# Minibinder edits against a Bacteroidota shikimate kinase

The binder covered a largely helical surface of shikimate kinase from Bacteroidota, where patches of nonpolar side chains lay among charged residues and beside a glycine-rich loop. The starting design was a 65-residue minibinder with three helices.

Target sequence: MNIYLIGFMGSGKSSAGKGIAACLRWSFTDLDKLVEKKVGMTVAGIFASKGEEFFRKAEAEALQDVSGQTRRVVACGGGTPCSDKNISLMKATGVTVYLRVTVDELVSRLNRSVTERPLLKDAGPDELHSSVKKLLDKRSSWYEQADLILDPETMGEEEMTTMIADTVRSKGVCL

Starting binder sequence: MSLLRKLINIMEEYEDHPGEESYKEQIEKREEAIRNEPGLEGMSDEEIKEMVKEMSEKLLKIFFL

Every structure, and every verdict on whether an edit strengthened, weakened or preserved binding, came from computation rather than measurement. Each mutant was built on the best design so far and compared with it.

## 1. Position 15

E to Q at position 15, in the binder's first helix, had a positive predicted effect and was kept. The glutamate had only grazed target L135 and K138, and the glutamine made no lasting contact. The edit removed a negative charge at the edge of the interface, but the contacts did not explain the gain.

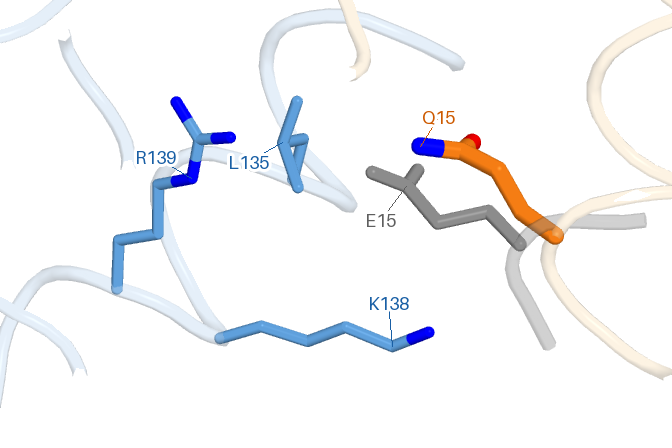
E to Q at binder position 15 near target L135, K138 and R139, with the old side chain gray, the new one orange and target residues blue. Throughout, dashed lines are the polar contacts of just the one model drawn; the text goes by what most predictions agree on, which may be fewer bonds.

## 2. Position 65

With L to H at position 65, the binder's last residue, predicted binding was weaker, and the edit was dropped. The leucine had rested against target V43, F47 and F55. The histidine left that patch to hydrogen-bond with target D32, while the backbone still bonded to target G78 and G79. The new polar contact apparently could not repay the lost hydrophobic ones.

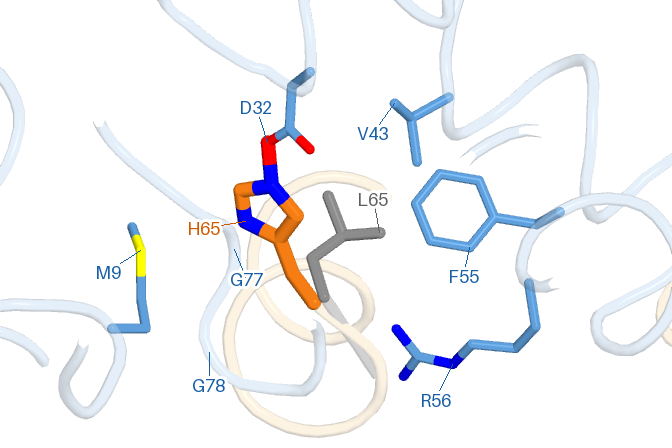
L to H at binder position 65, with target D32, V43, F55 and G78.

## 3. Position 62

I to A at position 62, in the third helix, left computed binding about level and was not adopted. The isoleucine had touched target F8 and L110, whereas the alanine reached only L110. Binder F63 picked up target L110 and V132, which may have made up for the smaller side chain.

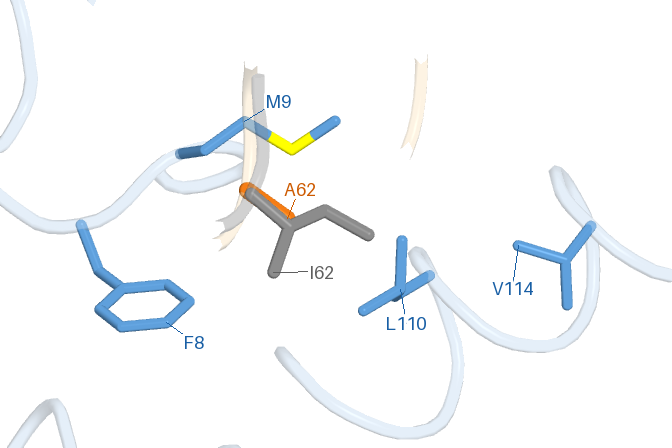
I to A at binder position 62, with target F8, M9, L110 and V114.

## 4. Position 12

The mutant with E to S at position 12, in the first helix, was predicted to bind far more weakly and was discarded. The glutamate had hydrogen-bonded to target S131, a partner that the shorter serine might not reach. The mutant could not be placed reliably on the target, however, so its contacts were unknown and this explanation remained tentative.

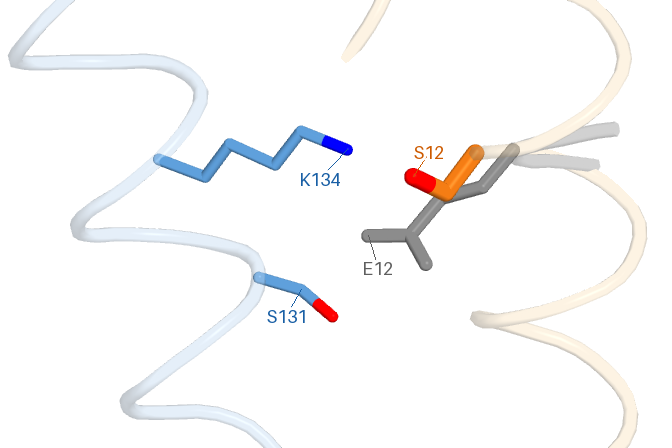
E to S at binder position 12, with target S131 and K134.

## 5. Positions 50 and 58

E to G at position 50 and K to I at position 58, both in the third helix, together made little difference to predicted binding. Neither was kept. The glycine lost the glutamate's faint contact with target R117. The lysine had formed a salt bridge with target E116 and a hydrogen bond to the backbone of target S113, while the isoleucine lay against R117 instead. New contacts from binder L3 and L4 to target L119 and L120, respectively, may have offset the losses.

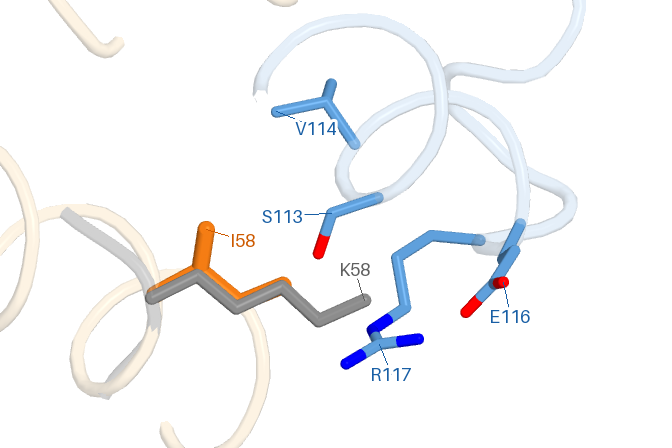
K to I at binder position 58, with target S113, V114, E116 and R117.

## 6. Position 20

Computed binding went up with E to A at position 20, in the second helix, and this became the best design so far. The glutamate had found no stable partner, whereas the alanine sat against target S49 and K50. Elsewhere, binder D16 lost its salt bridge to target K134. A small, uncharged side chain may have been easier to settle against this edge of the target.

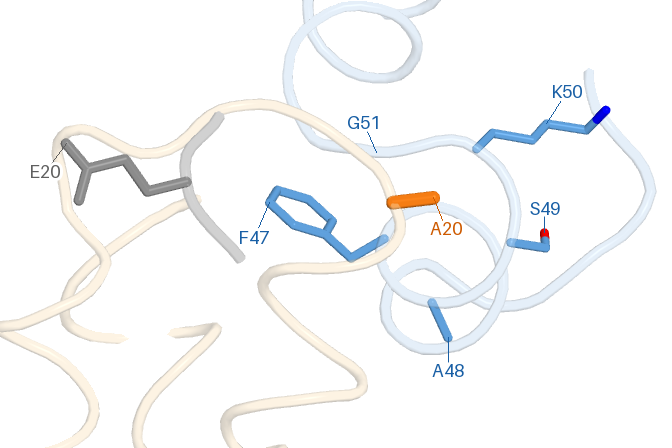
E to A at binder position 20 beside target S49 and K50, with the old binder laid onto the new pose.

## 7. Positions 51 and 60

M to Y at position 51 and L to W at position 60, both in the third helix, had a strongly negative predicted effect and were dropped. The tyrosine met target R117, L119 and L120, as the methionine had, and the tryptophan kept the leucine's partners, target V43, A44 and F47. Binder A20 lost touch with target K50. Bulky rings may have fitted poorly in sites already filled, but the contacts showed little of this, and neither edit could be blamed individually.

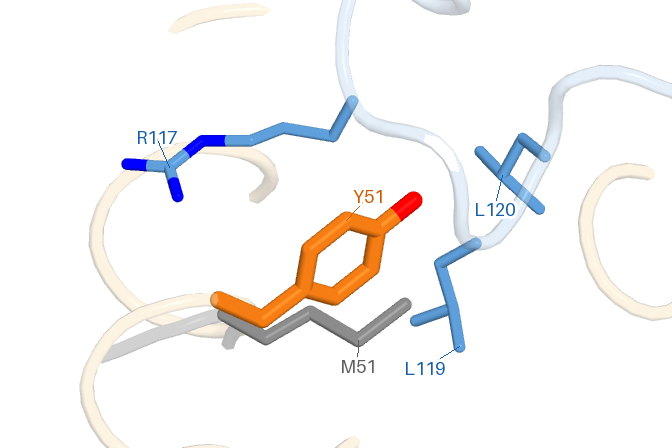
M to Y at binder position 51, with target R117, L119 and L120.

## 8. Position 60

L to V at position 60 was expected to hurt binding, so the leucine stayed. From the third helix it had spanned target V43, A44 and F47, while the valine reached only F47. The shorter side chain probably left the patch underfilled, and its branching near the backbone also tends to suit helices less well.

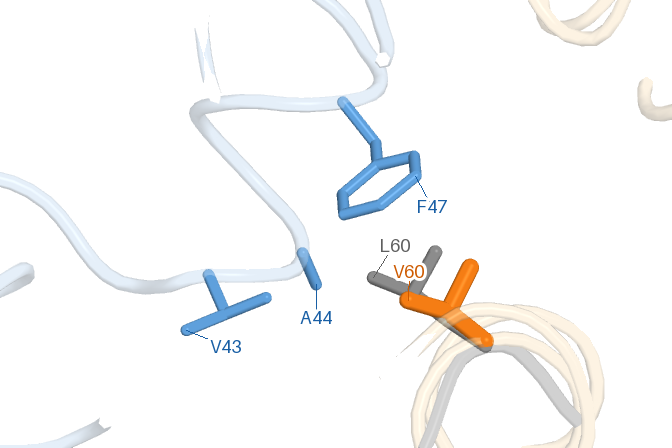
L to V at binder position 60, with target V43, A44 and F47.

## 9. Position 19

Predicted binding was stronger with G to T at position 19, in the loop before the second helix, and the edit was carried forward. The glycine had brushed target G51, and the threonine brushed both G51 and F47. Binder H17 gained hydrogen bonds to target E52 and binder D16 formed a salt bridge with target K138, although binder L65 lost its backbone bond to target G78. Replacing a flexible glycine may have steadied the loop in a useful shape.

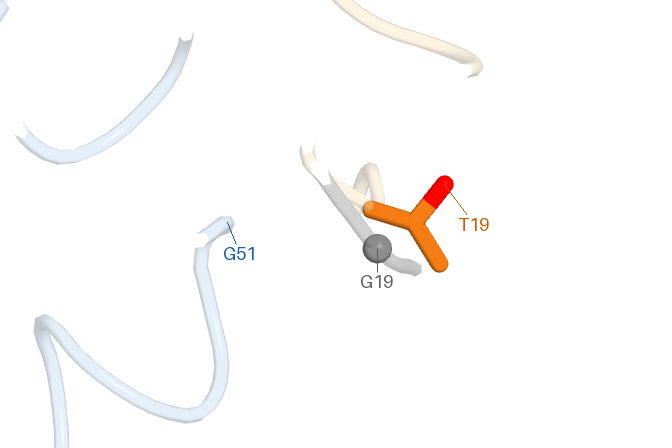
G to T at binder position 19, with target G51.

## 10. Position 55

Computed binding went down with M to Q at position 55, in the third helix, and the edit was not kept. The methionine had lain against target V114 and L120. The glutamine still touched L120 but met V114 through a hydrogen bond to its backbone. In this pose, nonpolar cover for V114 may have been worth more than that bond.

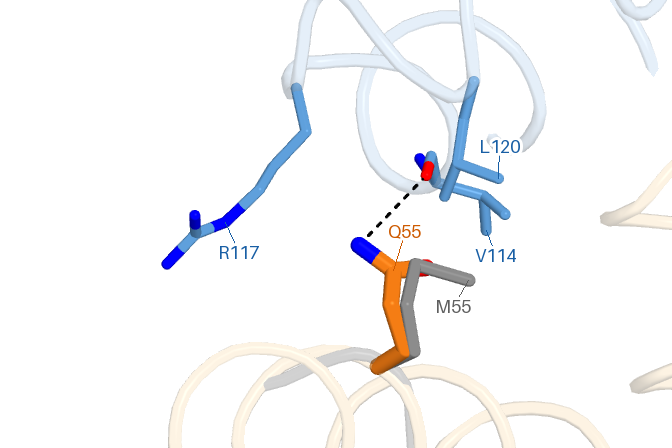
M to Q at binder position 55, with target V114, R117 and L120.

## 11. Positions 17 and 30

The mutant combining H to N at position 17, in the first loop, with R to F at position 30, in the second helix, was predicted to bind more tightly. Both edits were kept. The asparagine gave up the histidine's hydrogen bonds to target E52, and position 30 had no persistent target contact before or after.

The gains lay elsewhere: binder R5 formed a salt bridge with target E127, binder I8 settled against E127, and the backbone of binder F63 bonded to target R139. Meanwhile, binder R5 let go of target S131, and binder D16 of target K138. The benefit seemed indirect and could not be assigned to either edit.

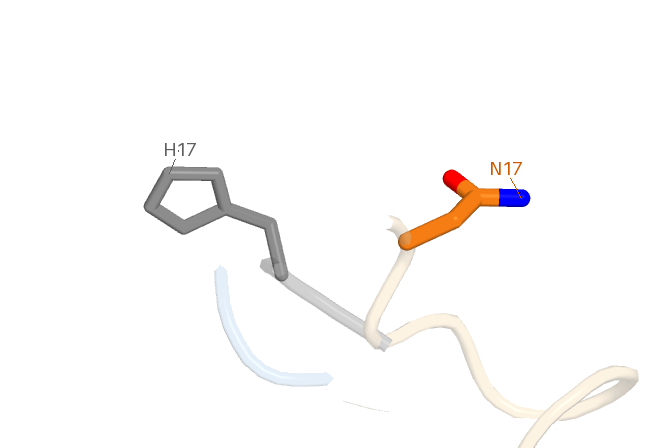
H to N at binder position 17, with the old binder laid onto the new pose and no target residue near enough to draw.

## 12. Position 23

Y to L at position 23, in the second helix, weakened predicted binding and was dropped. Both side chains touched target F47 and A48, though binder F63 lost contact with target L135 in the mutant. A broad aromatic ring may have covered F47 and A48 better, but the unchanged partners left that uncertain.

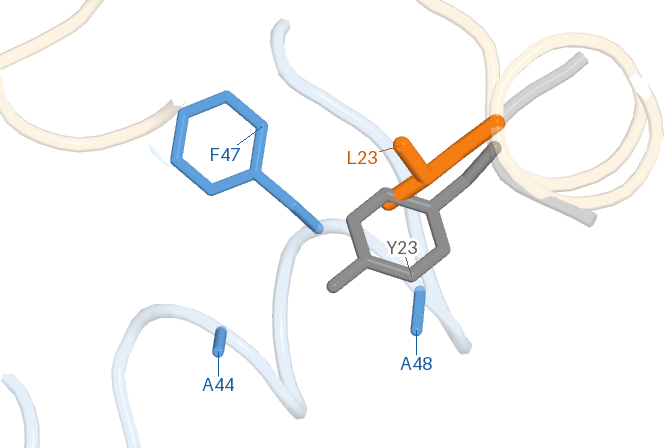
Y to L at binder position 23, with target A44, F47 and A48.

## 13. Position 40

For L to M at position 40, in the loop before the third helix, the predicted effect was neutral, and the leucine was retained. Each leaned on target L119, suggesting that either of these similarly sized nonpolar side chains could serve.

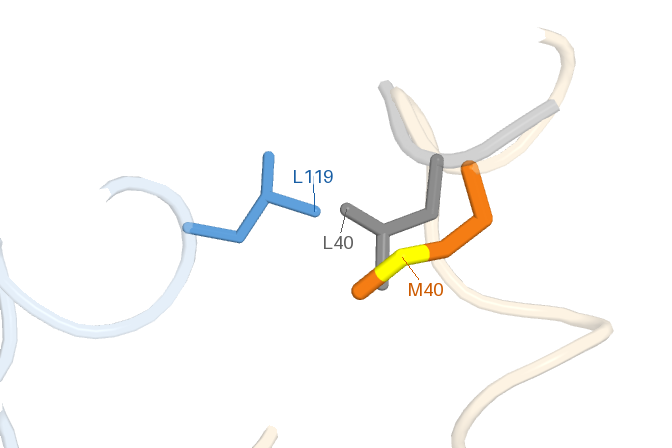
L to M at binder position 40, with target L119.

## 14. Position 55

M to Q at position 55, now made on the updated design, left computed binding essentially unchanged and was not adopted. Here both methionine and glutamine touched only target L120. Unlike in mutant 10, the methionine had no contact with target V114 to lose, which may explain why the same edit cost less.

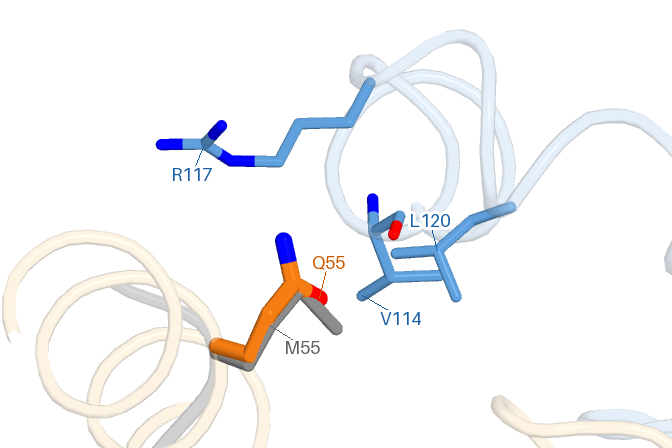
M to Q at binder position 55, with target V114, R117 and L120.

## 15. Position 20

A to E at position 20 restored the starting residue and had a negative predicted effect, so the alanine stayed. This agreed with mutant 6, but here the glutamate touched target S49 and K50 just as the alanine did. Contact alone therefore did not explain the preference. Holding a flexible, charged side chain against the surface may have carried a cost, and no salt bridge with K50 formed to repay it.

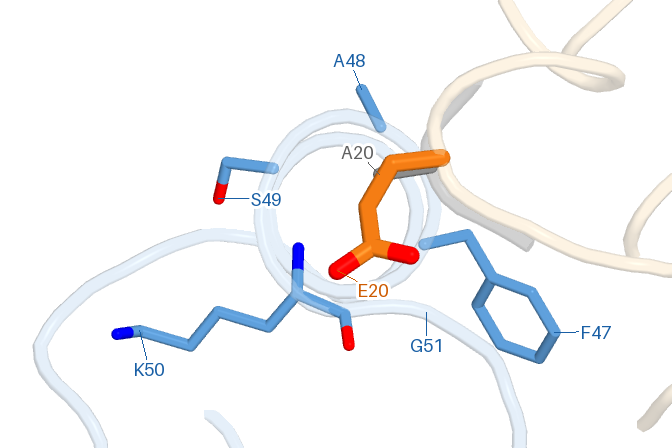
A to E at binder position 20, with target A48, S49, K50 and G51.

## 16. Positions 23 and 64

Y to M at position 23, in the second helix, and F to Y at position 64, at the end of the third, were together expected to hurt binding. Both were dropped. The methionine retained target F47 and A48. The new tyrosine kept the phenylalanine's contact with F47 and its backbone bond to target R56, but lost target E52. Binder R5 also lost its salt bridge to target E127. The missing ring at 23, the added hydroxyl at 64 or both could have been responsible.

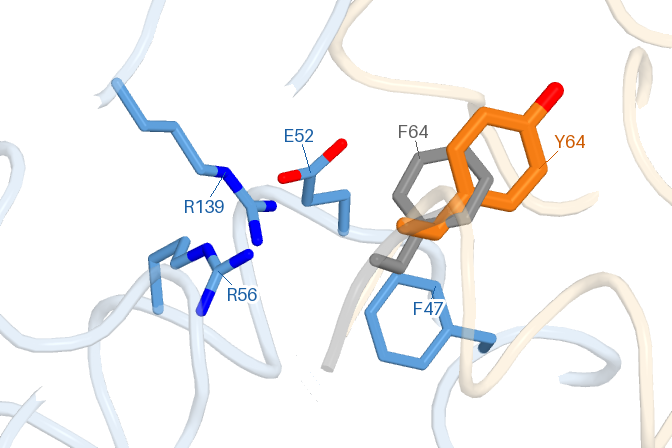
F to Y at binder position 64, with target F47, E52, R56 and R139.

## The resulting design

The best design overall was mutant 11, which carried E to Q at position 15, H to N at 17, G to T at 19, E to A at 20 and R to F at 30. It was predicted to bind far more tightly than the starting design, with a confidently modelled interface.

Final binder sequence: MSLLRKLINIMEEYQDNPTAESYKEQIEKFEEAIRNEPGLEGMSDEEIKEMVKEMSEKLLKIFFL

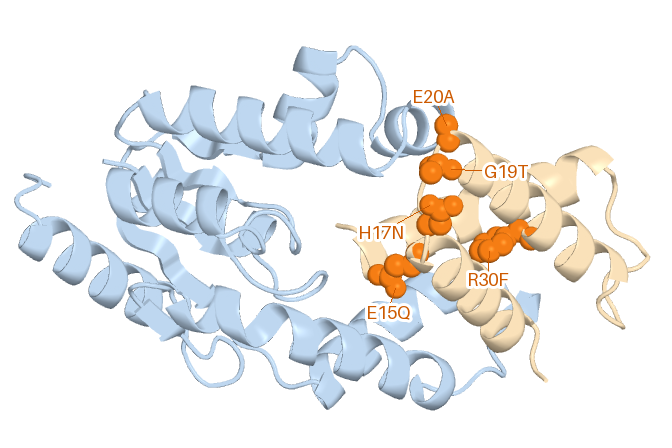
The final complex, with the target pale blue, the binder pale orange and side chains that differ from the start shown as orange spheres.

## What the predictions favored

Much of the modelled interface rested on the binder's C-terminal end and on its Y23. The predictions favored leucine at binder positions 60 and 65 and an aromatic ring at 23, covering the target patch of V43, A44, F47, A48 and F55. Binder F63 and F64 added nonpolar contacts and backbone bonds to target R139 and R56, respectively. Around target L119 and L120, medium-sized nonpolar residues served at binder positions 3, 40, 51 and 55.

Among polar contacts, the predictions favored keeping binder E12 against target S131. Binder R5, E54 and K58 paired with target E127, R117 and E116, respectively, though none was tested alone. At the rim, uncharged residues were preferred: glutamine at binder position 15, threonine at 19 and alanine at 20. Binder positions 40 and 62 tolerated the edits tried, as did 55 in one setting.

The computed results argued against serine at binder position 12, glutamate at 20, leucine at 23, valine at 60 and histidine at 65. They also disfavored large aromatics at 51 and 60 together, and methionine at 23 combined with tyrosine at 64.